Engineer: What surface of the target does this binder cover?

Analyst: It covers a stretch of strands, neighbouring loops and one side of a helix on the bacterial endoribonuclease YbeY. All structures and outcomes here are computed predictions, with no binding measurements behind them.

Engineer: The target sequence is: MTNEITVHVIDKKFETLKNPVRKQVLEILAVLKKEGYAIDVLLLGNRKMRSLNKRYREKDASTNVLSFEEPKQFVYPAGTAKRKGEIYLNPDMSSDWWIKRSKKKAEEFLDIRFLLVHGVLHLFGYDHIEDGDATKMERKEIAIIKLLNK

The starting minibinder, 68 residues long, is: MTTEEFIEKAPPPLITYLLRAIDAGDVELLVEIVKHYLEITGEDNEFLIEVQKNPDEAFEEFKRLLYD

Computed backbone of the complex, before any changes:
Amino acid sequence: MTNEITVHVIDKKFETLKNPVRKQVLEILAVLKKEGYAIDVLLLGNRKMRSLNKRYREKDASTNVLSFEEPKQFVYPAGTAKRKGEIYLNPDMSSDWWIKRSKKKAEEFLDIRFLLVHGVLHLFGYDHIEDGDATKMERKEIAIIKLLNK
Amino acid sequence: MTTEEFIEKAPPPLITYLLRAIDAGDVELLVEIVKHYLEITGEDNEFLIEVQKNPDEAFEEFKRLLYD
């Protein structure tokens, strides 16, 4: 069974990222051995991402990626693959999050792959509320990124 | 309500389904998504009536507002 990744380029400055992002999410799912899921990825800029963060106050600390799982109660038109949810991504390297991350020298986290790994792990429930769980998630992210680099 | 106000209230999964309908050029699907949400929330029959009366205009307005 194949995975279905749909990328929506909301801010047209990210149009060249459409195909690379789609391919990267497919690779992440392959590493995680996930099959038969549909995921939407929305590429938007600083303004819209900040608005989403303000409105939803997601648990993760990232201002450049948010994930929302498919709600059980929404029954939408037939013919779609099993939708897992969506990832909102701001790939703008000038954002406050990227600047703070660079200063911390987390070199494995300096590209869009980290944001996508983070978003996908979040969709599959690999996060918890406590601080110790954040450290475990970071270790998992690094491990996945190393596998993707092979 | 206005289309802008609808979009501001819409939860992220609803936005994604609207984007899928827009990408497919499926005016009827877009209207069904709007109808379904408004029926669940019990909100604003007047907005739904306008969308159903002028579905092509609604489609183009949603497209314009969501893809900028």
């Amino acid at each position: 069974m194949t995975n279905e990744i749909t990328v929506h380029v909301i801010d047209k400055k990210f149009e060249t990222l459409k195909n690379p992002v789609r391919k990267q999410v497919l690779e992440i799912l392959a590493v995680l051995k996930k099959e038969g899921y549909a995921i939407d990825v929305l590429l938007l800029g600083n303004r819209k991402m900040r608005s989403l963060n303000k409105r939803y106050r997601e648990k993760d600390a990232s201002t450049n990626v948010l994930s929302f799982e498919e709600p059980k109660q929404f029954v939408y038109p037939a013919g779609t693959a099993k939708r897992k949810g969506e990832i909102y991504l701001n790939p703008d390297m000038s954002s406050d999050w990227w600047i703070k991350r660079s200063k911390k020298k987390a070199e494995e986290f300096l590209d869009i792959r980290f944001l996508l790994v983070h978003g996908v792990l979040h969709l599959f429930g690999y996060d918890h509320i406590e601080d110790g769980d954040a450290t475990k998630m970071e270790r998992k992210e690094i491990a996945i990124i190393k596998l993707l680099n092979k | 309500m206005t289309t802008e106000e609808f979009i501001e209230k819409a939860p992220p999964p609803l936005i994604t389904y609207l984007l899928r309908a827009i990408d497919a050029g499926d005016v009827e699907l877009l209207v069904e998504i709007v109808k379904h949400y408004l029926e669940i929330t019990g909100e604003d029959n007047e907005f739904l009536i306008e969308v159903q009366k002028n579905p092509d205009e609604a489609f183009e307005e949603f497209k314009r507002l969501l893809y900028d």

Does changing the binder by Glu8Asp and Ala10Glu make it less effective at binding?

Analyst: Yes, far less effective, by prediction. Binder Glu8, in the first helix, and Ala10, in the following loop, make backbone hydrogen bonds to target Arg55. The variant has no reliable placement on the target, so its contacts cannot tell us which change is responsible.

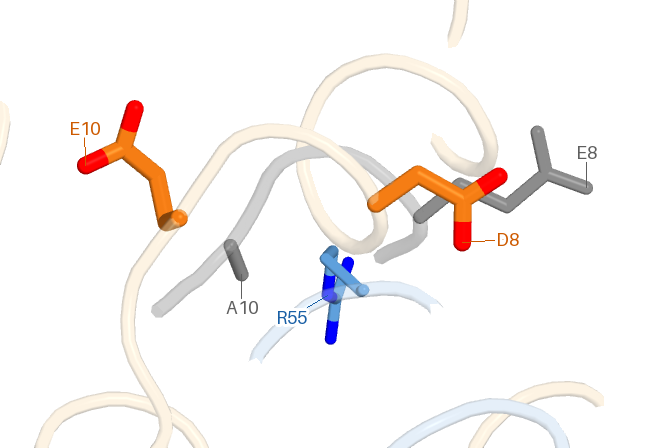
Glu8Asp and Ala10Glu beside target Arg55, with old side chains gray, new ones orange and target residues blue. In every panel, a dashed line is a polar contact in that particular model; the text counts only contacts that most of the models share.

Engineer: Would Leu19Val with Asp23Glu be a stronger or a weaker candidate?

Analyst: Stronger, the prediction says, and this becomes the working design. Both sit in the binder's second helix. Val19 keeps leucine's contacts with target His8 and Ile10 but gives up Leu42. Glu23 retains the hydrogen bond to target His8 and also rests against it, perhaps through its extra methylene. Binder Asp68 gains a salt bridge to target Arg47. Neither change can take the credit alone.

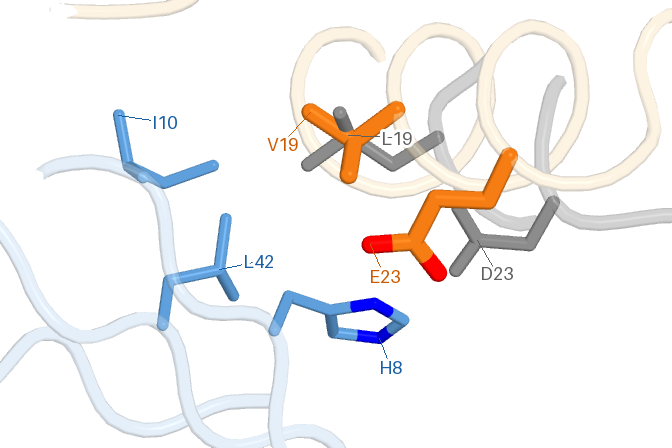
Leu19Val and Asp23Glu with target His8, Ile10 and Leu42.

Engineer: Is it true that Thr16His with Tyr17Asn would leave binding unaffected?

Analyst: No, predicted binding drops sharply. In the second helix, binder Thr16 lies against target Asp40 and hydrogen-bonds to Glu86 and Tyr88. Binder Tyr17 hydrogen-bonds to target Glu70 and Arg83 and leans on Tyr76. With one enlarged and the other shortened, no dependable bound arrangement emerges.

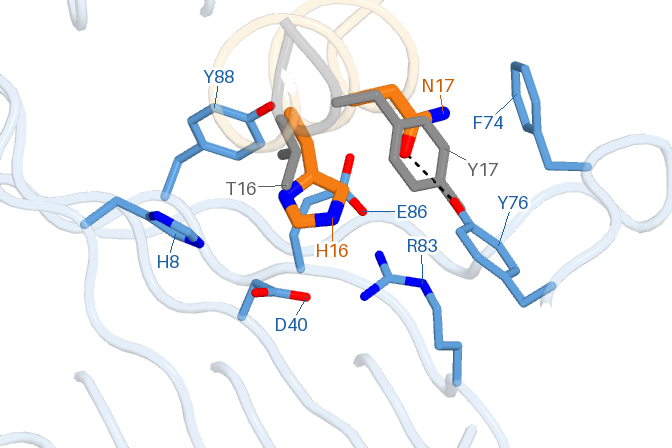
Thr16His and Tyr17Asn among target Asp40, Tyr76, Arg83, Glu86 and Tyr88.

Engineer: Summarise the binding consequence of Arg20Thr.

Analyst: Essentially unaltered binding is predicted, and the working design keeps arginine. This second-helix residue loses its salt bridge to target Asp40, and threonine only grazes His8. Binder Tyr17 also loses its hydrogen bond to target Arg83, suggesting that neither interaction is essential.

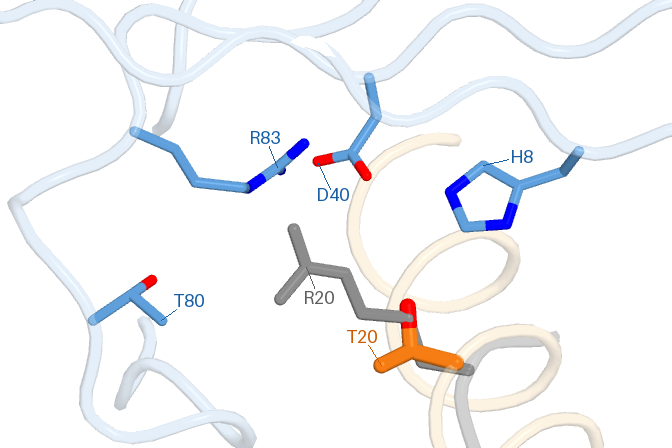
Arg20Thr with target His8, Asp40, Thr80 and Arg83.

Engineer: Does Thr16Ser make the binder less effective?

Analyst: Yes, it is modelled as less effective. Serine keeps the hydrogen bond to target Glu86, but trades the one to Tyr88 for Arg83 and contacts Leu42 instead of Asp40. Threonine's methyl group may help seat the side chain and orient its hydroxyl.

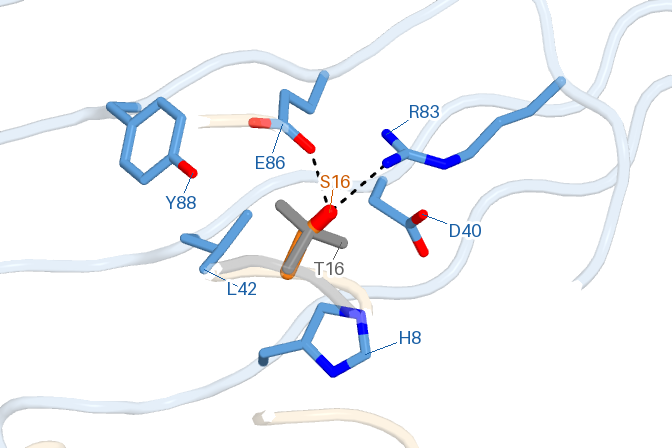
Thr16Ser among target Asp40, Leu42, Arg83, Glu86 and Tyr88.

Engineer: Would Pro11Met with Thr16Tyr be stronger or weaker?

Analyst: Much weaker, as computed. Binder position 11, in a loop, only brushes target Tyr56 with either residue. Tyr16 hydrogen-bonds to target Asp40 and presses against Arg83 and Glu86, but threonine's hydrogen bonds to Glu86 and Tyr88 are gone. Binder His36 also loses its bond to the backbone of target Val75.

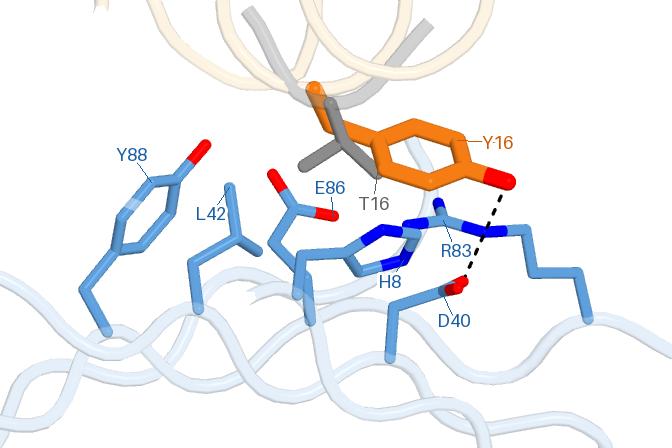
Thr16Tyr, from the paired change, among target Asp40, Arg83, Glu86 and Tyr88.

Engineer: Would Thr16Tyr alone leave binding unaffected?

Analyst: No, expected binding falls steeply, so tyrosine is enough to do the damage. It again bonds to target Asp40 in place of Glu86 and Tyr88, and binder Arg20 loses its salt bridge. The ring probably holds its hydroxyl too far out for threonine's partners.

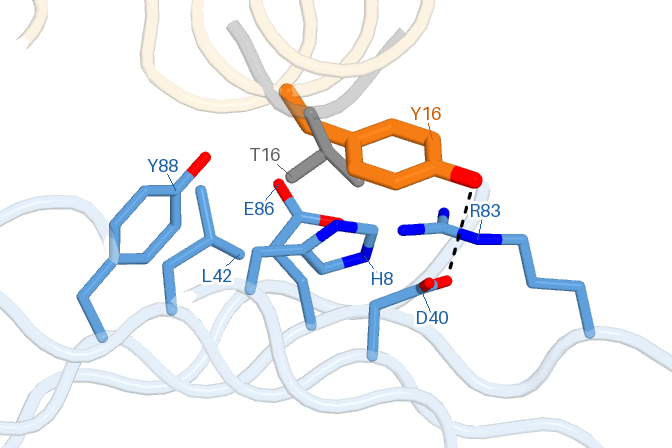
Thr16Tyr alone among target Asp40, Arg83, Glu86 and Tyr88.

Engineer: What is the binding consequence of Tyr37Val?

Analyst: Reduced binding, in the prediction. Binder Tyr37, in the third helix, rests against target Phe74, whereas valine makes no lasting contact with the target. A short, branched side chain seems unable to reach that aromatic ring.

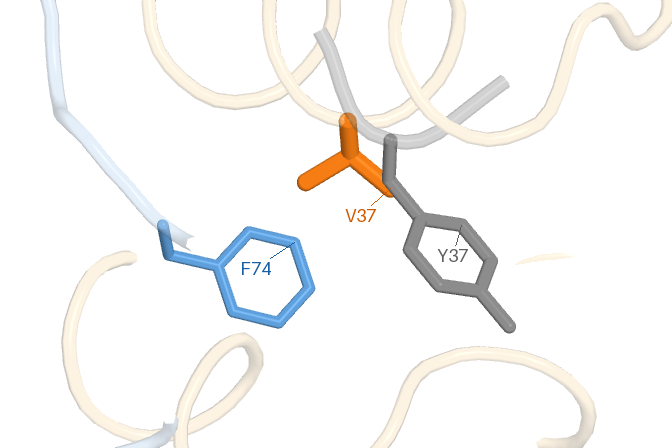
Tyr37Val beside target Phe74.

Engineer: Do Glu23Met and Tyr67Phe together make the binder less effective?

Analyst: Yes, the predicted loss is large. Methionine cannot reproduce binder Glu23's hydrogen bond to target His8. Phenylalanine removes the hydroxyl from binder Tyr67, which lies on target Ile10 from the terminal loop. The variant cannot be placed with confidence, leaving the cause unresolved.

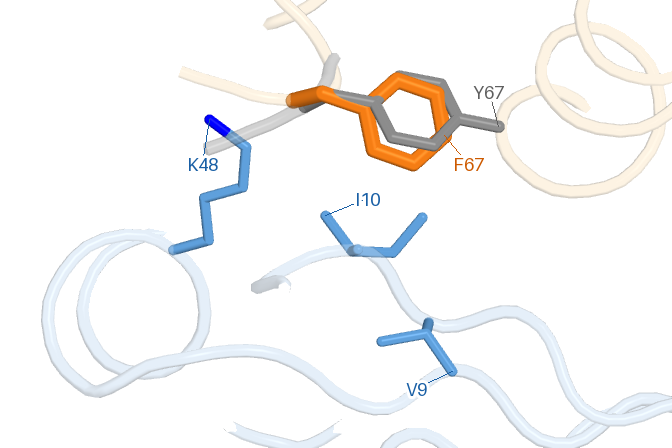
Tyr67Phe, with the variant laid onto the earlier design's pose, near target Val9, Ile10 and Lys48.

Engineer: Would Thr16Ser with His36Ala be a stronger or a weaker candidate?

Analyst: Far weaker, by prediction. Serine shifts its contacts as before. Binder His36, in the third helix, hydrogen-bonds to the backbone of target Val75 and lies along Val75, Tyr76 and Pro77, while alanine reaches only Pro77. The drop exceeds that for serine alone, suggesting that histidine's hold on this loop matters.

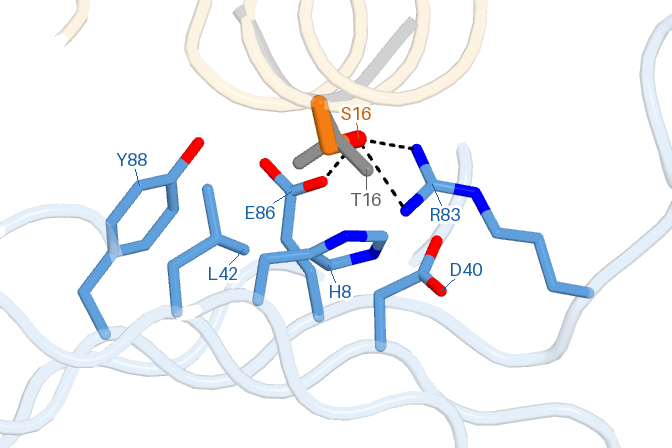
Thr16Ser, from the paired change, among target Asp40, Leu42, Arg83 and Glu86.

Engineer: Is it true that Pro13Ile with Leu65Asp would leave binding unaffected?

Analyst: No, modelled binding drops. In the second helix, Ile13 keeps proline's contacts with target Pro71 and Tyr76, adding Glu70 and a backbone hydrogen bond to Glu86. Binder position 65, in the fifth helix, keeps its backbone bond to target Lys48. These contacts do not explain the decline.

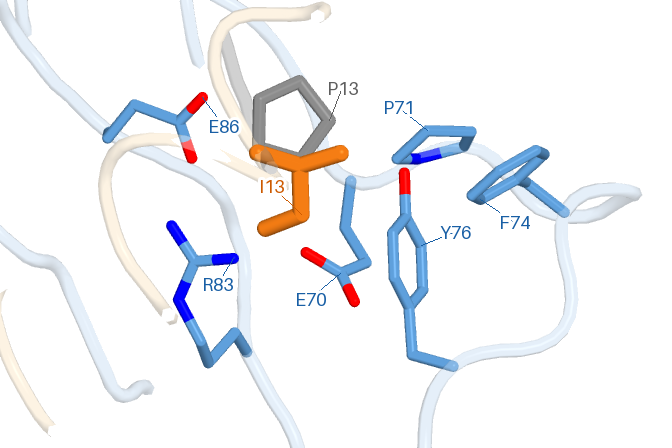
Pro13Ile with target Glu70, Pro71, Tyr76 and Glu86.

Engineer: Summarise the consequence of Thr16His with Tyr17Trp.

Analyst: Greatly reduced binding is predicted, with no trustworthy bound structure. The changes remove both hydroxyls from a pair that hydrogen-bonds to target Glu70, Arg83, Glu86 and Tyr88. Keeping binder position 17 aromatic is not enough alongside His16, though the two effects cannot be separated.

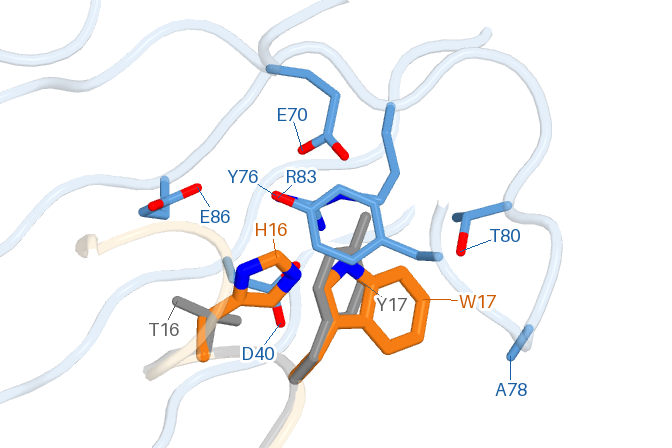
Thr16His and Tyr17Trp among target Asp40, Glu70, Tyr76, Arg83 and Glu86.

Engineer: Do Thr16Met and Asp68Met make the binder less effective?

Analyst: Yes, far less effective, as modelled. Met16 touches target Asp40, Arg83 and Glu86 without hydrogen-bonding. At the binder's tail, Asp68 forms salt bridges with target Arg47 and Lys48 and a backbone bond with Ile10, whereas Met68 merely skims the two basic residues. Either loss of polar pairing could contribute.

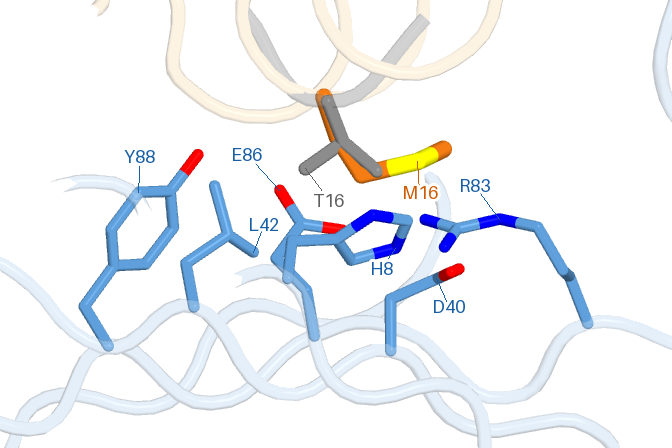
Thr16Met among target Asp40, Arg83, Glu86 and Tyr88.

Engineer: Would His36Ala with Asp68Asn be stronger or weaker?

Analyst: Weaker, the prediction suggests. Ala36 keeps no steady hold on the target loop that histidine grips. Asn68 preserves the backbone bond to target Ile10 and replaces a like-charge encounter with Asp11 by a hydrogen bond, but forfeits both salt bridges. Any relief of repulsion apparently fails to cover the combined losses.

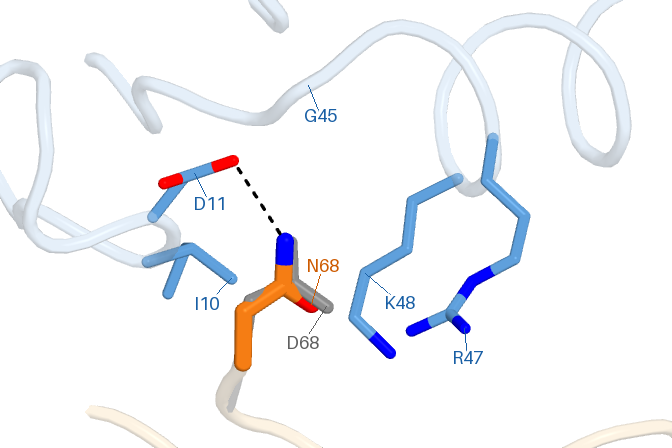
Asp68Asn with target Ile10, Asp11, Arg47 and Lys48.

Engineer: Would Pro12Tyr with Glu23Asn leave binding unaffected?

Analyst: No, computed binding falls a long way. Binder Pro12, opening the second helix, nestles among target Tyr56, Phe68 and Tyr88, with a backbone hydrogen bond to Tyr88. Tyrosine finds new partners but loses that residue. Asn23 scarcely reaches target His8, losing glutamate's hydrogen bond. Either change, or both, could be responsible.

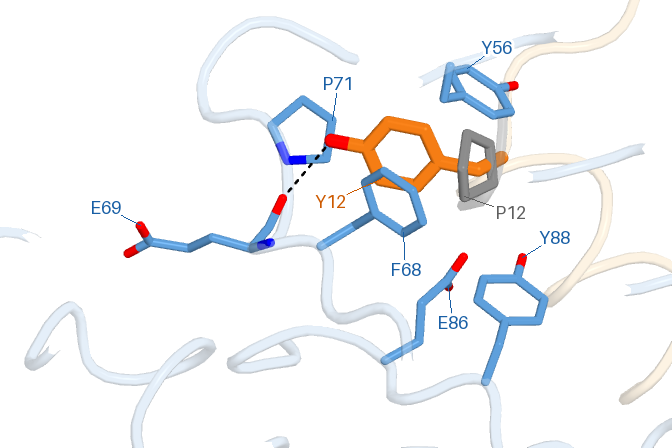
Pro12Tyr among target Tyr56, Phe68, Glu69, Pro71, Glu86 and Tyr88.

Engineer: Summarise the binding consequence of Ile40Gln.

Analyst: Enhanced binding is predicted, and the change joins the working design. Both residues lie against target Phe74 from the third helix. Elsewhere, binder Tyr17 gains packing against target Glu70, and binder Ile33 against target Pro77. The more flexible glutamine may let the helix settle better, but its own contact does not explain the gain.

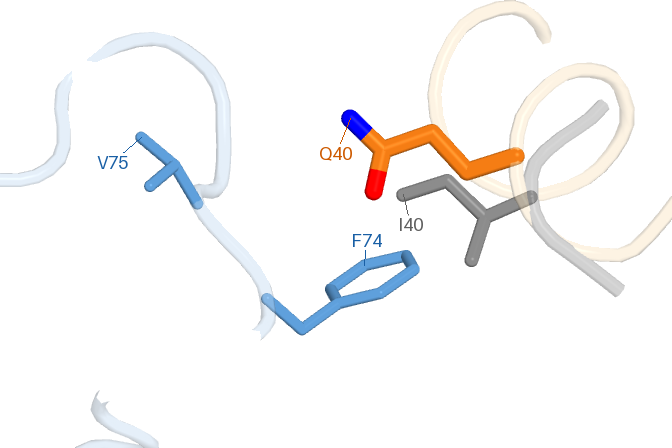
Ile40Gln beside target Phe74 and Val75.

Engineer: Which design is best overall?

Analyst: The one carrying Leu19Val, Asp23Glu and Ile40Gln, which is predicted to bind far better than the start, with a confidently modelled interface. Its sequence is: MTTEEFIEKAPPPLITYLVRAIEAGDVELLVEIVKHYLEQTGEDNEFLIEVQKNPDEAFEEFKRLLYD

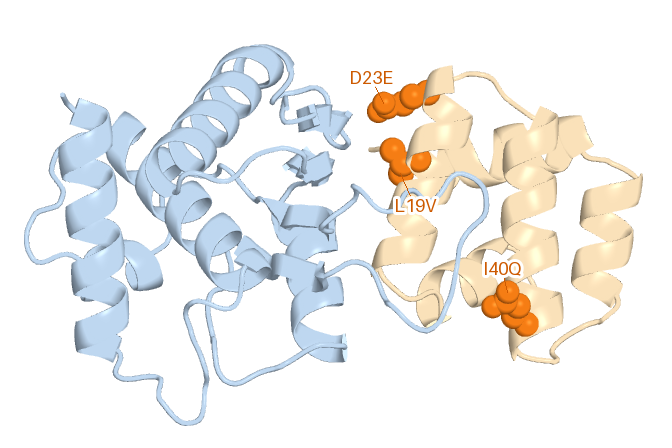
The final complex, with the target pale blue, the binder pale orange and the Leu19Val, Asp23Glu and Ile40Gln side chains as orange spheres.

Engineer: What does this target want from a binder?

Analyst: The predictions favor a second helix with threonine at position 16, offering a compact hydroxyl-bearing side chain to target Glu86. Even serine does worse. They also favor binder Val19 and Glu23 together beside target His8. Binder Pro12 in the aromatic cluster, Tyr17 reaching target Glu70 and Arg83, and an acidic residue 68 near target Lys48 look worth keeping, though that evidence comes from paired changes.

Along the target loop from Phe74 to Pro77, they favor the binder's hydrogen-bonding His36, aromatic Tyr37 and flexible, polar Gln40. The salt bridge from binder Arg20 appears dispensable. The predictions argue against adding bulk at binder position 16, shortening positions 36 and 37, or trading the polar contacts at 23 and 68 for hydrophobic side chains.